Q: What chemical problem does this site pose?

A: The target, a bacterial polymer-forming cytoskeletal protein, presents strand edges with backbone groups to satisfy and hydrophobic side chains to cover, interspersed with charged ones. The 63-residue minibinder meets them with two strands and two helices. All structures and binding outcomes here are computed predictions, not measurements.

Q: These are the starting sequences.

Target: MAALLSKIEVHCPECGHAQMESENFLSTVCRSCSFYFKSSLAAGGDKKRVKRAMIMKRELACADCGAVQLVAEEAQSSSCLECGRHLELGHREIRGEHLGNLSLEGELLIGPKGNFGGAKGRAARIVLQGRASGFLVGAEWLRVEGQSKIRSGAKGGQLVVQDGASLESGDLLQFDSGEILGELRCGTARFAGALRVGPQGRIVAEKIYFGNLTVETGGRVACFGETHPSVIEAEAEAGRSPEKMRDAVSIRAETN

Binder: MSSADDEFIKAFFEFAQLMSQQGVNVGFVIEADEDGPEIYIVNNENPEEFARRFLEYLKERKR

In silico complex, binder last:
């Protein structure tokens, strides 16, 4: 017979983090601060602490079907309400200065005021709105949603720079594919497969490598080679003036 | 958007890489409009010659 043990919400007596435990648990470790505590300490920690642990909720978009739902902030897993797919919720948010390395199997959000200061930050999925000093690995993807900077470069599956966003990187970018809808400034970028530059997309780079490059109407790519970035910037700016571009040497594909 | 346009860009990057291996540096700006991509040659001492050699490369590539 399966036991019908209910789970209860308990709170870390040290930091207040809420987590679910069997109603008959003997001891556990706080999943937030690693404080070891026994059930007697949780009970002696007063039932007021259980009540204070309000369930904070956040939005989660299903990776398969796109449905948005609210999930408890502390939840480590869930199921999509629309399609039933298991959802991995192991994620971390950086809202300010973060020192030290990170390695996650879920999503890492570096918020607009966030600064990842470790040497290496790895997650399956990275949303970047702020800055990183160290190297970032978005194993599945790295999506830039803010005015962002990465000092040491990045790699992963897909790089996406959203419309209205920008990424400045001071070292190698290496991805399987790319979708540049905003601005990308970098030295060397390598895309094993497809690189797409959208209508508002802008790339300024020293060197770019790709399997296939598509530049949509309105998109722009400036690739500098081994010359100073200031020369590329001046040439890119001149290229925005129709009068200046009129005298430049250019080549088009044959239309026939 | 067309595969011919994508092959044109790819051929240019192939040629630019070959020229770089020979010590010839080139910069470029790609802009796309209704007529497809246009590649402007910049940061090169003789862009007309570079363009001419690329067009020759294109003819040989079609063979």

Each mutant is built on the best design so far, the baseline, and compared with it. For tighter predicted binding, is G36S/Y40R/I41R worth synthesizing?

A: No, it is predicted to bind far worse. In the baseline, the binder's loop residue G36 hydrogen-bonds through its backbone to target R252. On the second strand, Y40 rests against M245, A248 and S250, while I41 pairs with V249 and touches I251. The mutant has no reliable pose. Two charges in largely nonpolar surroundings may be responsible, but the mutations are not separated.

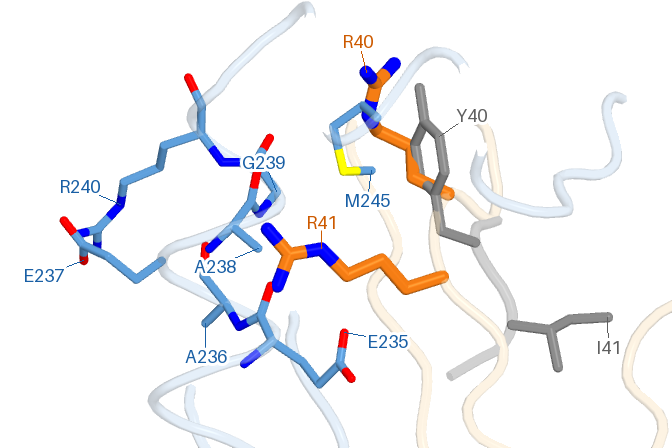
Y40R and I41R, overlaid on the earlier pose near target E237, R240 and M245, with old side chains gray, new ones orange and target residues blue. Each close-up shows one of several predicted models, with close polar atoms joined by dashes; a bond that most other predictions lack is treated as absent in the text.

Q: Is I39N better, worse or a tie?

A: Worse, by prediction. This second-strand position keeps its backbone hydrogen bond with target I251, so the contacts don't explain the loss. Asparagine is polar and favors strands less than isoleucine, which may weaken the binder's own structure.

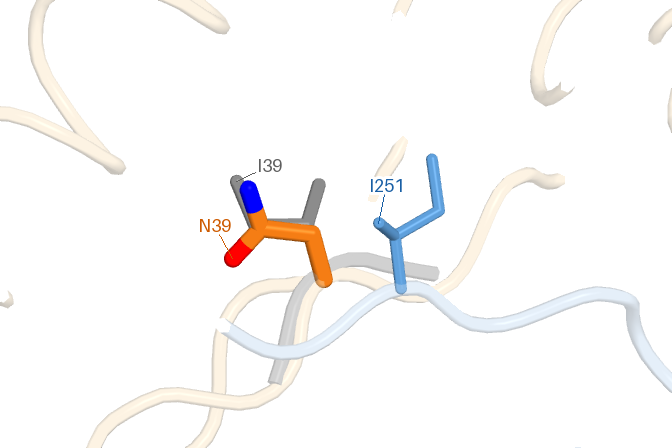
I39N beside target I251.

Q: Should E34R keep, gain or lose binding?

A: It is expected to keep it, and the baseline stays. Either side chain in this binder loop only grazes target T217, which probably explains why reversing the charge matters little. A new contact between binder V29 and target F224 brings no clear benefit.

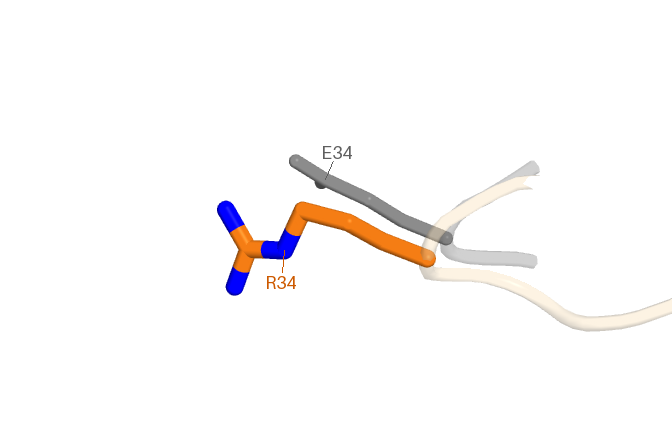
E34R, with no target residue near enough to draw.

Q: Is K10I/F12R/L55F predicted to bind less well than the baseline?

A: Yes, far less well in the prediction. All three are helix positions with marginal contacts: binder K10 with target G211, and F12 and L55 with I251. No dependable pose emerges for the mutant. Replacing F12 with a charge could disrupt the binder's core, though any of the three may contribute.

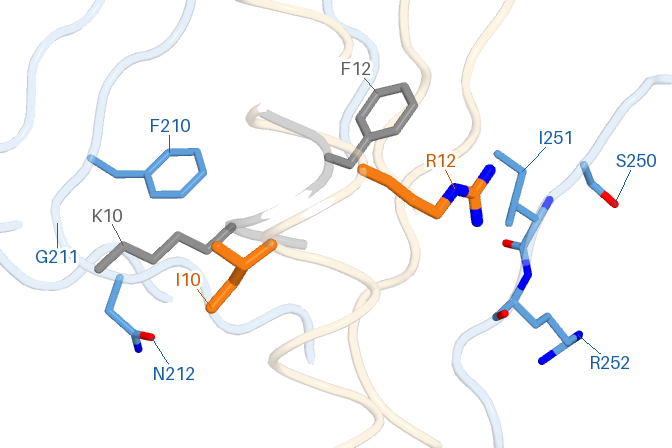
F12R and K10I, overlaid on the earlier pose near target F210, G211 and I251.

Q: Does I39Y improve the fit?

A: No, predicted binding worsens. Tyrosine keeps the backbone bond and packs against target I251, as binder F12 now does, but binder I41 and A51 lose their hold on that residue. Binder D6 also loses its hydrogen bond to T214. Together with I39N, this suggests that the position suits a compact, branched hydrophobe.

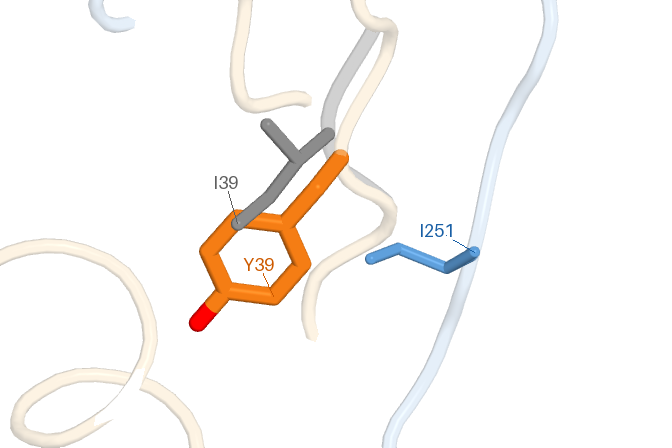
I39Y beside target I251.

Q: Is A32I/Y40F/E48M worth making?

A: No, it is predicted to bind worse. On the binder's first strand, I32 keeps alanine's contacts with target V215 and G218 and adds E216, T217 and a backbone bond to G219. F40 retains tyrosine's partners, and M48 in the second helix still meets V249. However, binder D33 loses its backbone bond to T217. Isoleucine may crowd that turn, but its effect is not isolated.

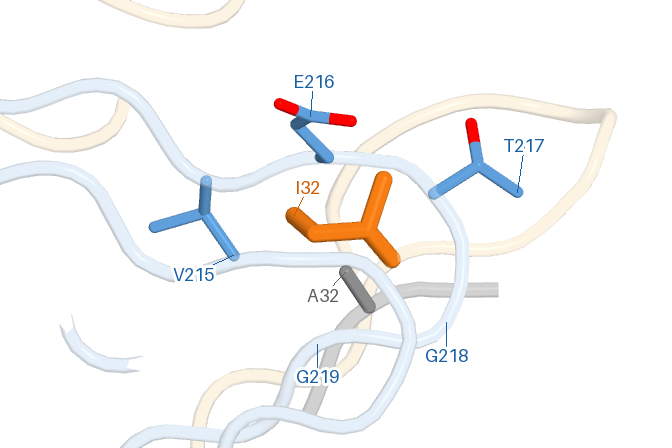
A32I beside target V215 through G219.

Q: How would you tag L55R: better, worse or tie?

A: Better in the prediction, so it becomes the baseline. This second-helix residue goes from brushing target I251 to brushing S250, which hardly explains the gain. Arginine may simply suit a partly exposed position better than leucine.

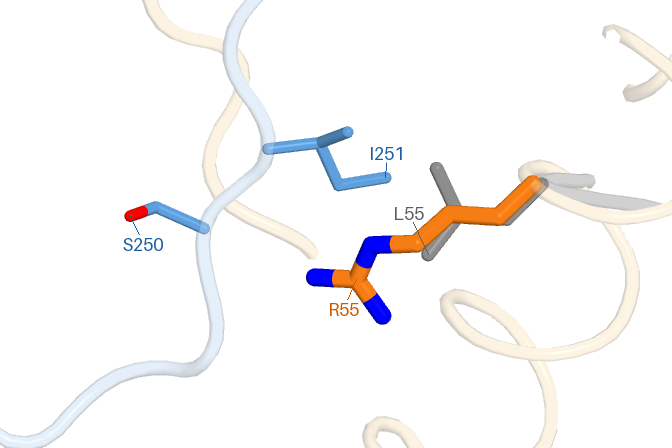
L55R near target S250 and I251.

Q: Is Y40I expected to keep, gain or lose binding?

A: It is expected to lose binding. The binder's tyrosine lies against target M245, A248 and S250, whereas isoleucine only skims A248, V249 and S250. Binder M1 also loses E216, and D6 loses N212. Isoleucine suits a strand, but apparently lacks the ring's reach and breadth.

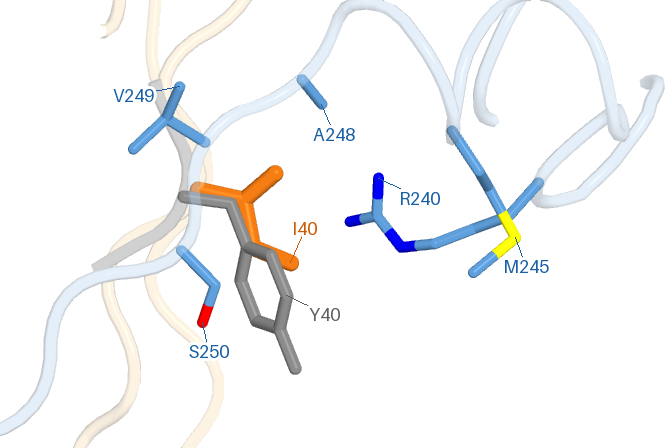
Y40I near target M245, A248, V249 and S250.

Q: Is Y40P expected to bind less well than the baseline?

A: Yes, it is predicted to bind far less well. Proline gives up tyrosine's packing and just grazes target V249 and S250, and the same M1 and D6 contacts disappear. It also lacks a backbone NH and restricts the chain, probably distorting the strand between binder I39 and I41, both of which pair with the target.

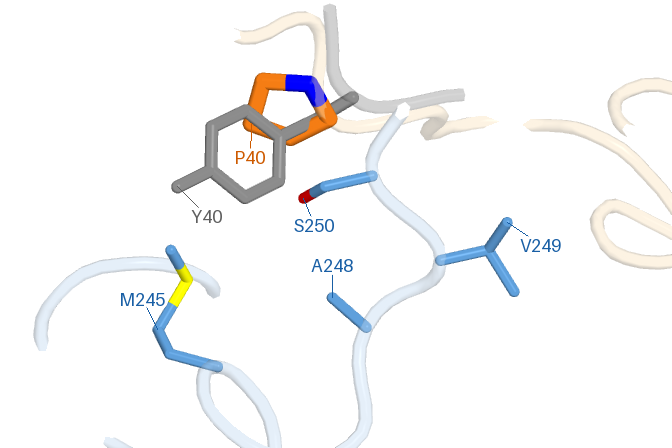
Y40P near target M245, A248, V249 and S250.

Q: Does N25P/D35E/Y40F improve complementarity?

A: No, modelled binding is far worse. In the binder's loops, P25 loses a faint contact with target E226, and E35 stays at the fringe of R252. F40 keeps tyrosine's partners, while binder D6 loses its bond to N212 and its packing on T214. These changes hardly explain so large a drop. Both mutants containing Y40F lose, so the hydroxyl may matter, but neither isolates it.

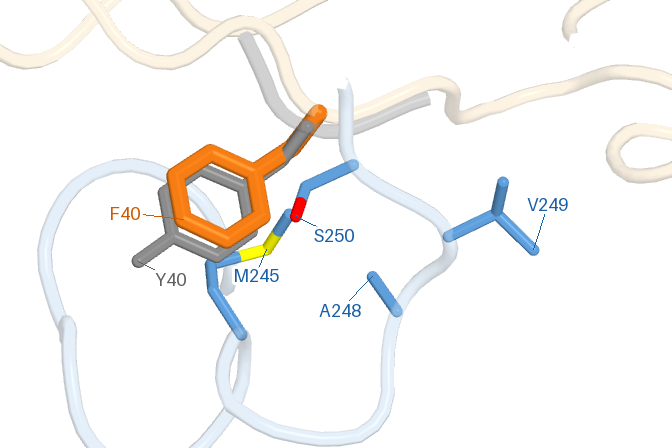
Y40F beside target M245, A248 and S250.

Q: Would S2P/G27D/E31H be worth synthesizing?

A: Yes, it is predicted to bind far better and becomes the baseline, retaining L55R. Near the binder's N-terminus, P2 packs against target N212, where serine had no steady partner. On the first strand, G27 has little contact, but D27 packs against F224 and hydrogen-bonds to the G225 backbone. H31 gives up glutamate's salt bridge with R220. Binder K10, F13 and I30 gain packing on F210, C223 and V221, respectively. Replacing glycine may steady the strand, but the credit belongs to the set.

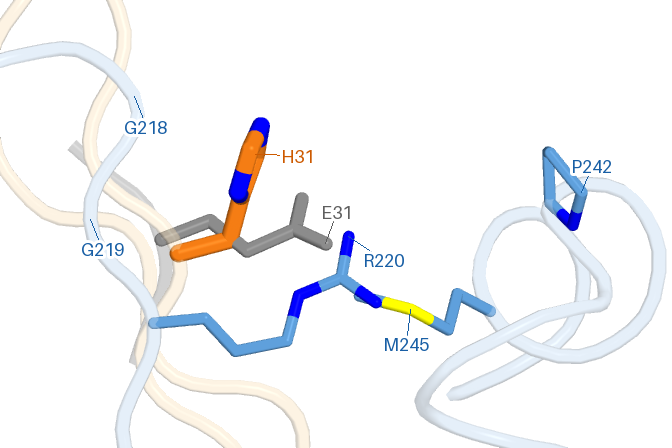
E31H near target G218, G219 and R220.

Q: Better, worse or tie for Q17E?

A: A predicted tie, so it is not carried forward. Glutamine in the binder's first helix has no lasting target contact, while glutamate forms a salt bridge with K207. Such a peripheral pair may barely repay the cost of shedding water.

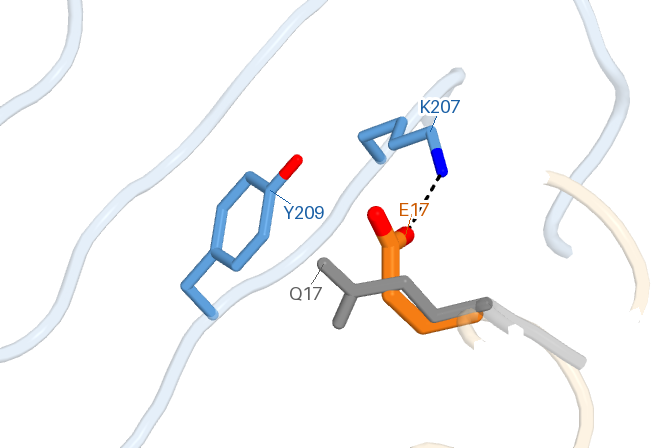
Q17E near target K207 and Y209.

Q: Does F8W/I9F/E38S keep, gain or lose binding?

A: It is expected to lose a great deal. In the binder's first helix, W8 keeps target I251, R252 and A253, and F9 adds F210 to L213 and V215. On the second strand, S38 replaces glutamate's salt bridge to R252 with a hydrogen bond and loses S250. Binder D6 loses T214, and F13 loses L213. Bulkier rings may displace the helix, or the missing charge may matter more.

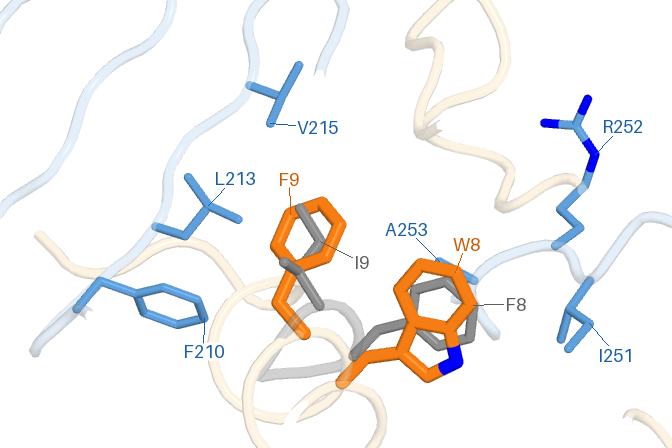
F8W and I9F among target F210, L213, V215 and I251 through A253.

Q: Is D27W/P37L/E38D predicted to be a weaker binder than the baseline?

A: Yes, far weaker by prediction. Binder W27 trades the G225 hydrogen bond for one to F224 and spreads over P229, E233 and E237. L37, on the second strand, gains packing and a backbone bond with A253. The shorter D38 keeps the R252 salt bridge but loses S250. Meanwhile, binder P2 loses N212, and D6 loses its bonds to N212 and T214. The added contacts apparently fail to offset these losses, and no single mutation can be blamed.

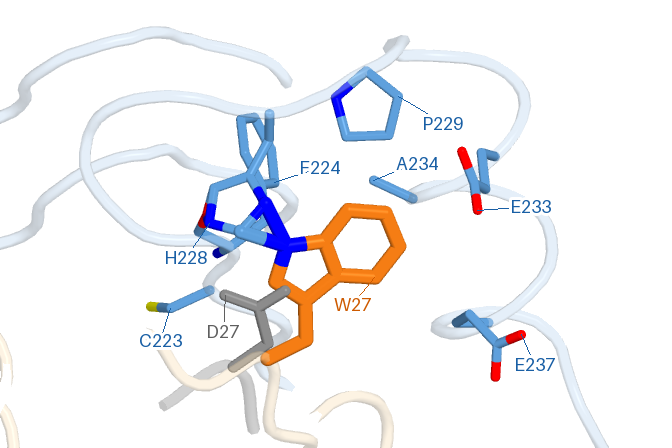
D27W near target F224, P229, E233 and E237.

Q: Does F8M/F13M/D27T fit the target better?

A: No, predicted binding worsens greatly and the pose shifts. Binder M8 loses target I251. M13 keeps F210 but exchanges L213 and C223 for I208. T27 loses the G225 bond and only brushes F224, while P2 and D6 lose N212. Flexible methionines may brace the helix less well than rings, though D27T confounds that reading.

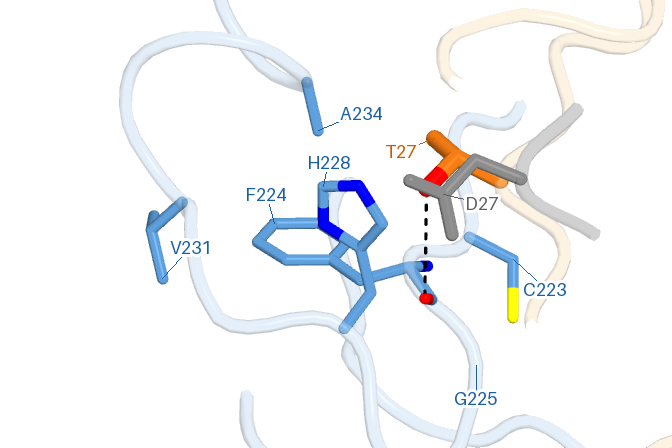
D27T near target C223, F224, G225 and A234.

Q: Is N25P alone worth making?

A: Probably not, as predicted binding looks unchanged and the baseline stays. Neither residue in this binder loop holds a steady target contact. That points toward D35E or Y40F in the N25P/D35E/Y40F loss, although the baseline differs.

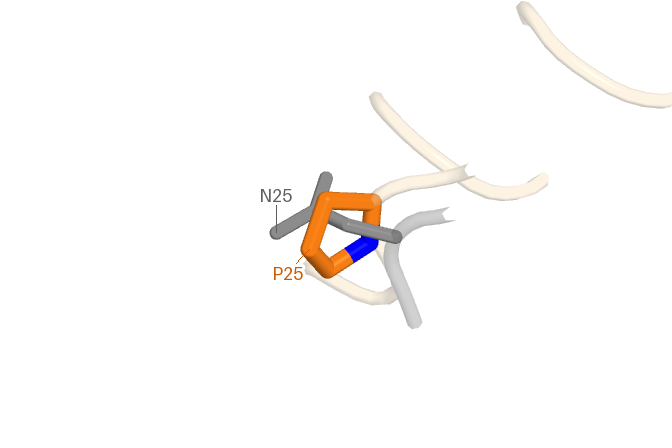
N25P, with no target residue within drawing range.

Q: Which design is best overall?

A: The one carrying S2P, G27D, E31H and L55R. It is predicted to bind far better than the start, with a confidently modelled interface.

Its sequence is: MPSADDEFIKAFFEFAQLMSQQGVNVDFVIHADEDGPEIYIVNNENPEEFARRFREYLKERKR

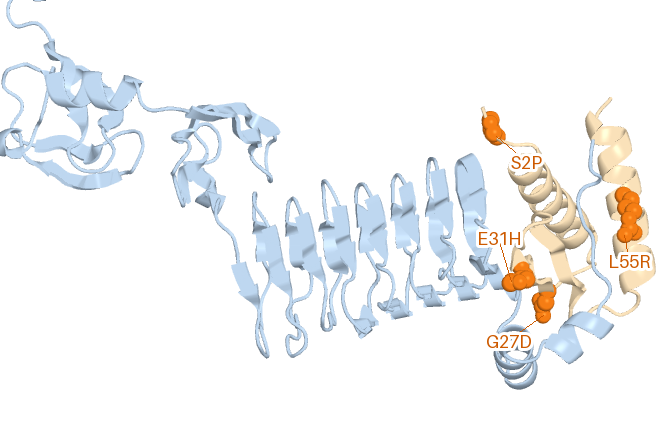
The final complex, with the target pale blue, the binder pale orange and the changed side chains as orange spheres.

Q: What does this target want from a binder?

A: The predictions favor backbone pairing along two edges: binder F28, I30 and A32 with target C223, V221 and G218/G219, and binder I39 and I41 with I251 and V249. Position 39 does best with isoleucine, and position 40 with tyrosine's broad ring against M245.

Hydrophobes cover the rest. Binder I9 and F13 meet the F210, L213 and V215 patch, while F8, I41, A51 and F54 surround I251. The favored polar anchors are D6 at target N212 and T214, D27 at G225, and D33 and E38 at R252, though none is tested alone. The best design also has proline at 2, histidine at 31 and arginine at 55.

The predictions disfavor asparagine or tyrosine at 39 and isoleucine or proline at 40. Less certainly, they argue against charges at 12, 40 and 41, resizing the first helix's hydrophobes, and shortening E38. Changes at 17, 25 and 34 make little predicted difference, even when they add a salt bridge.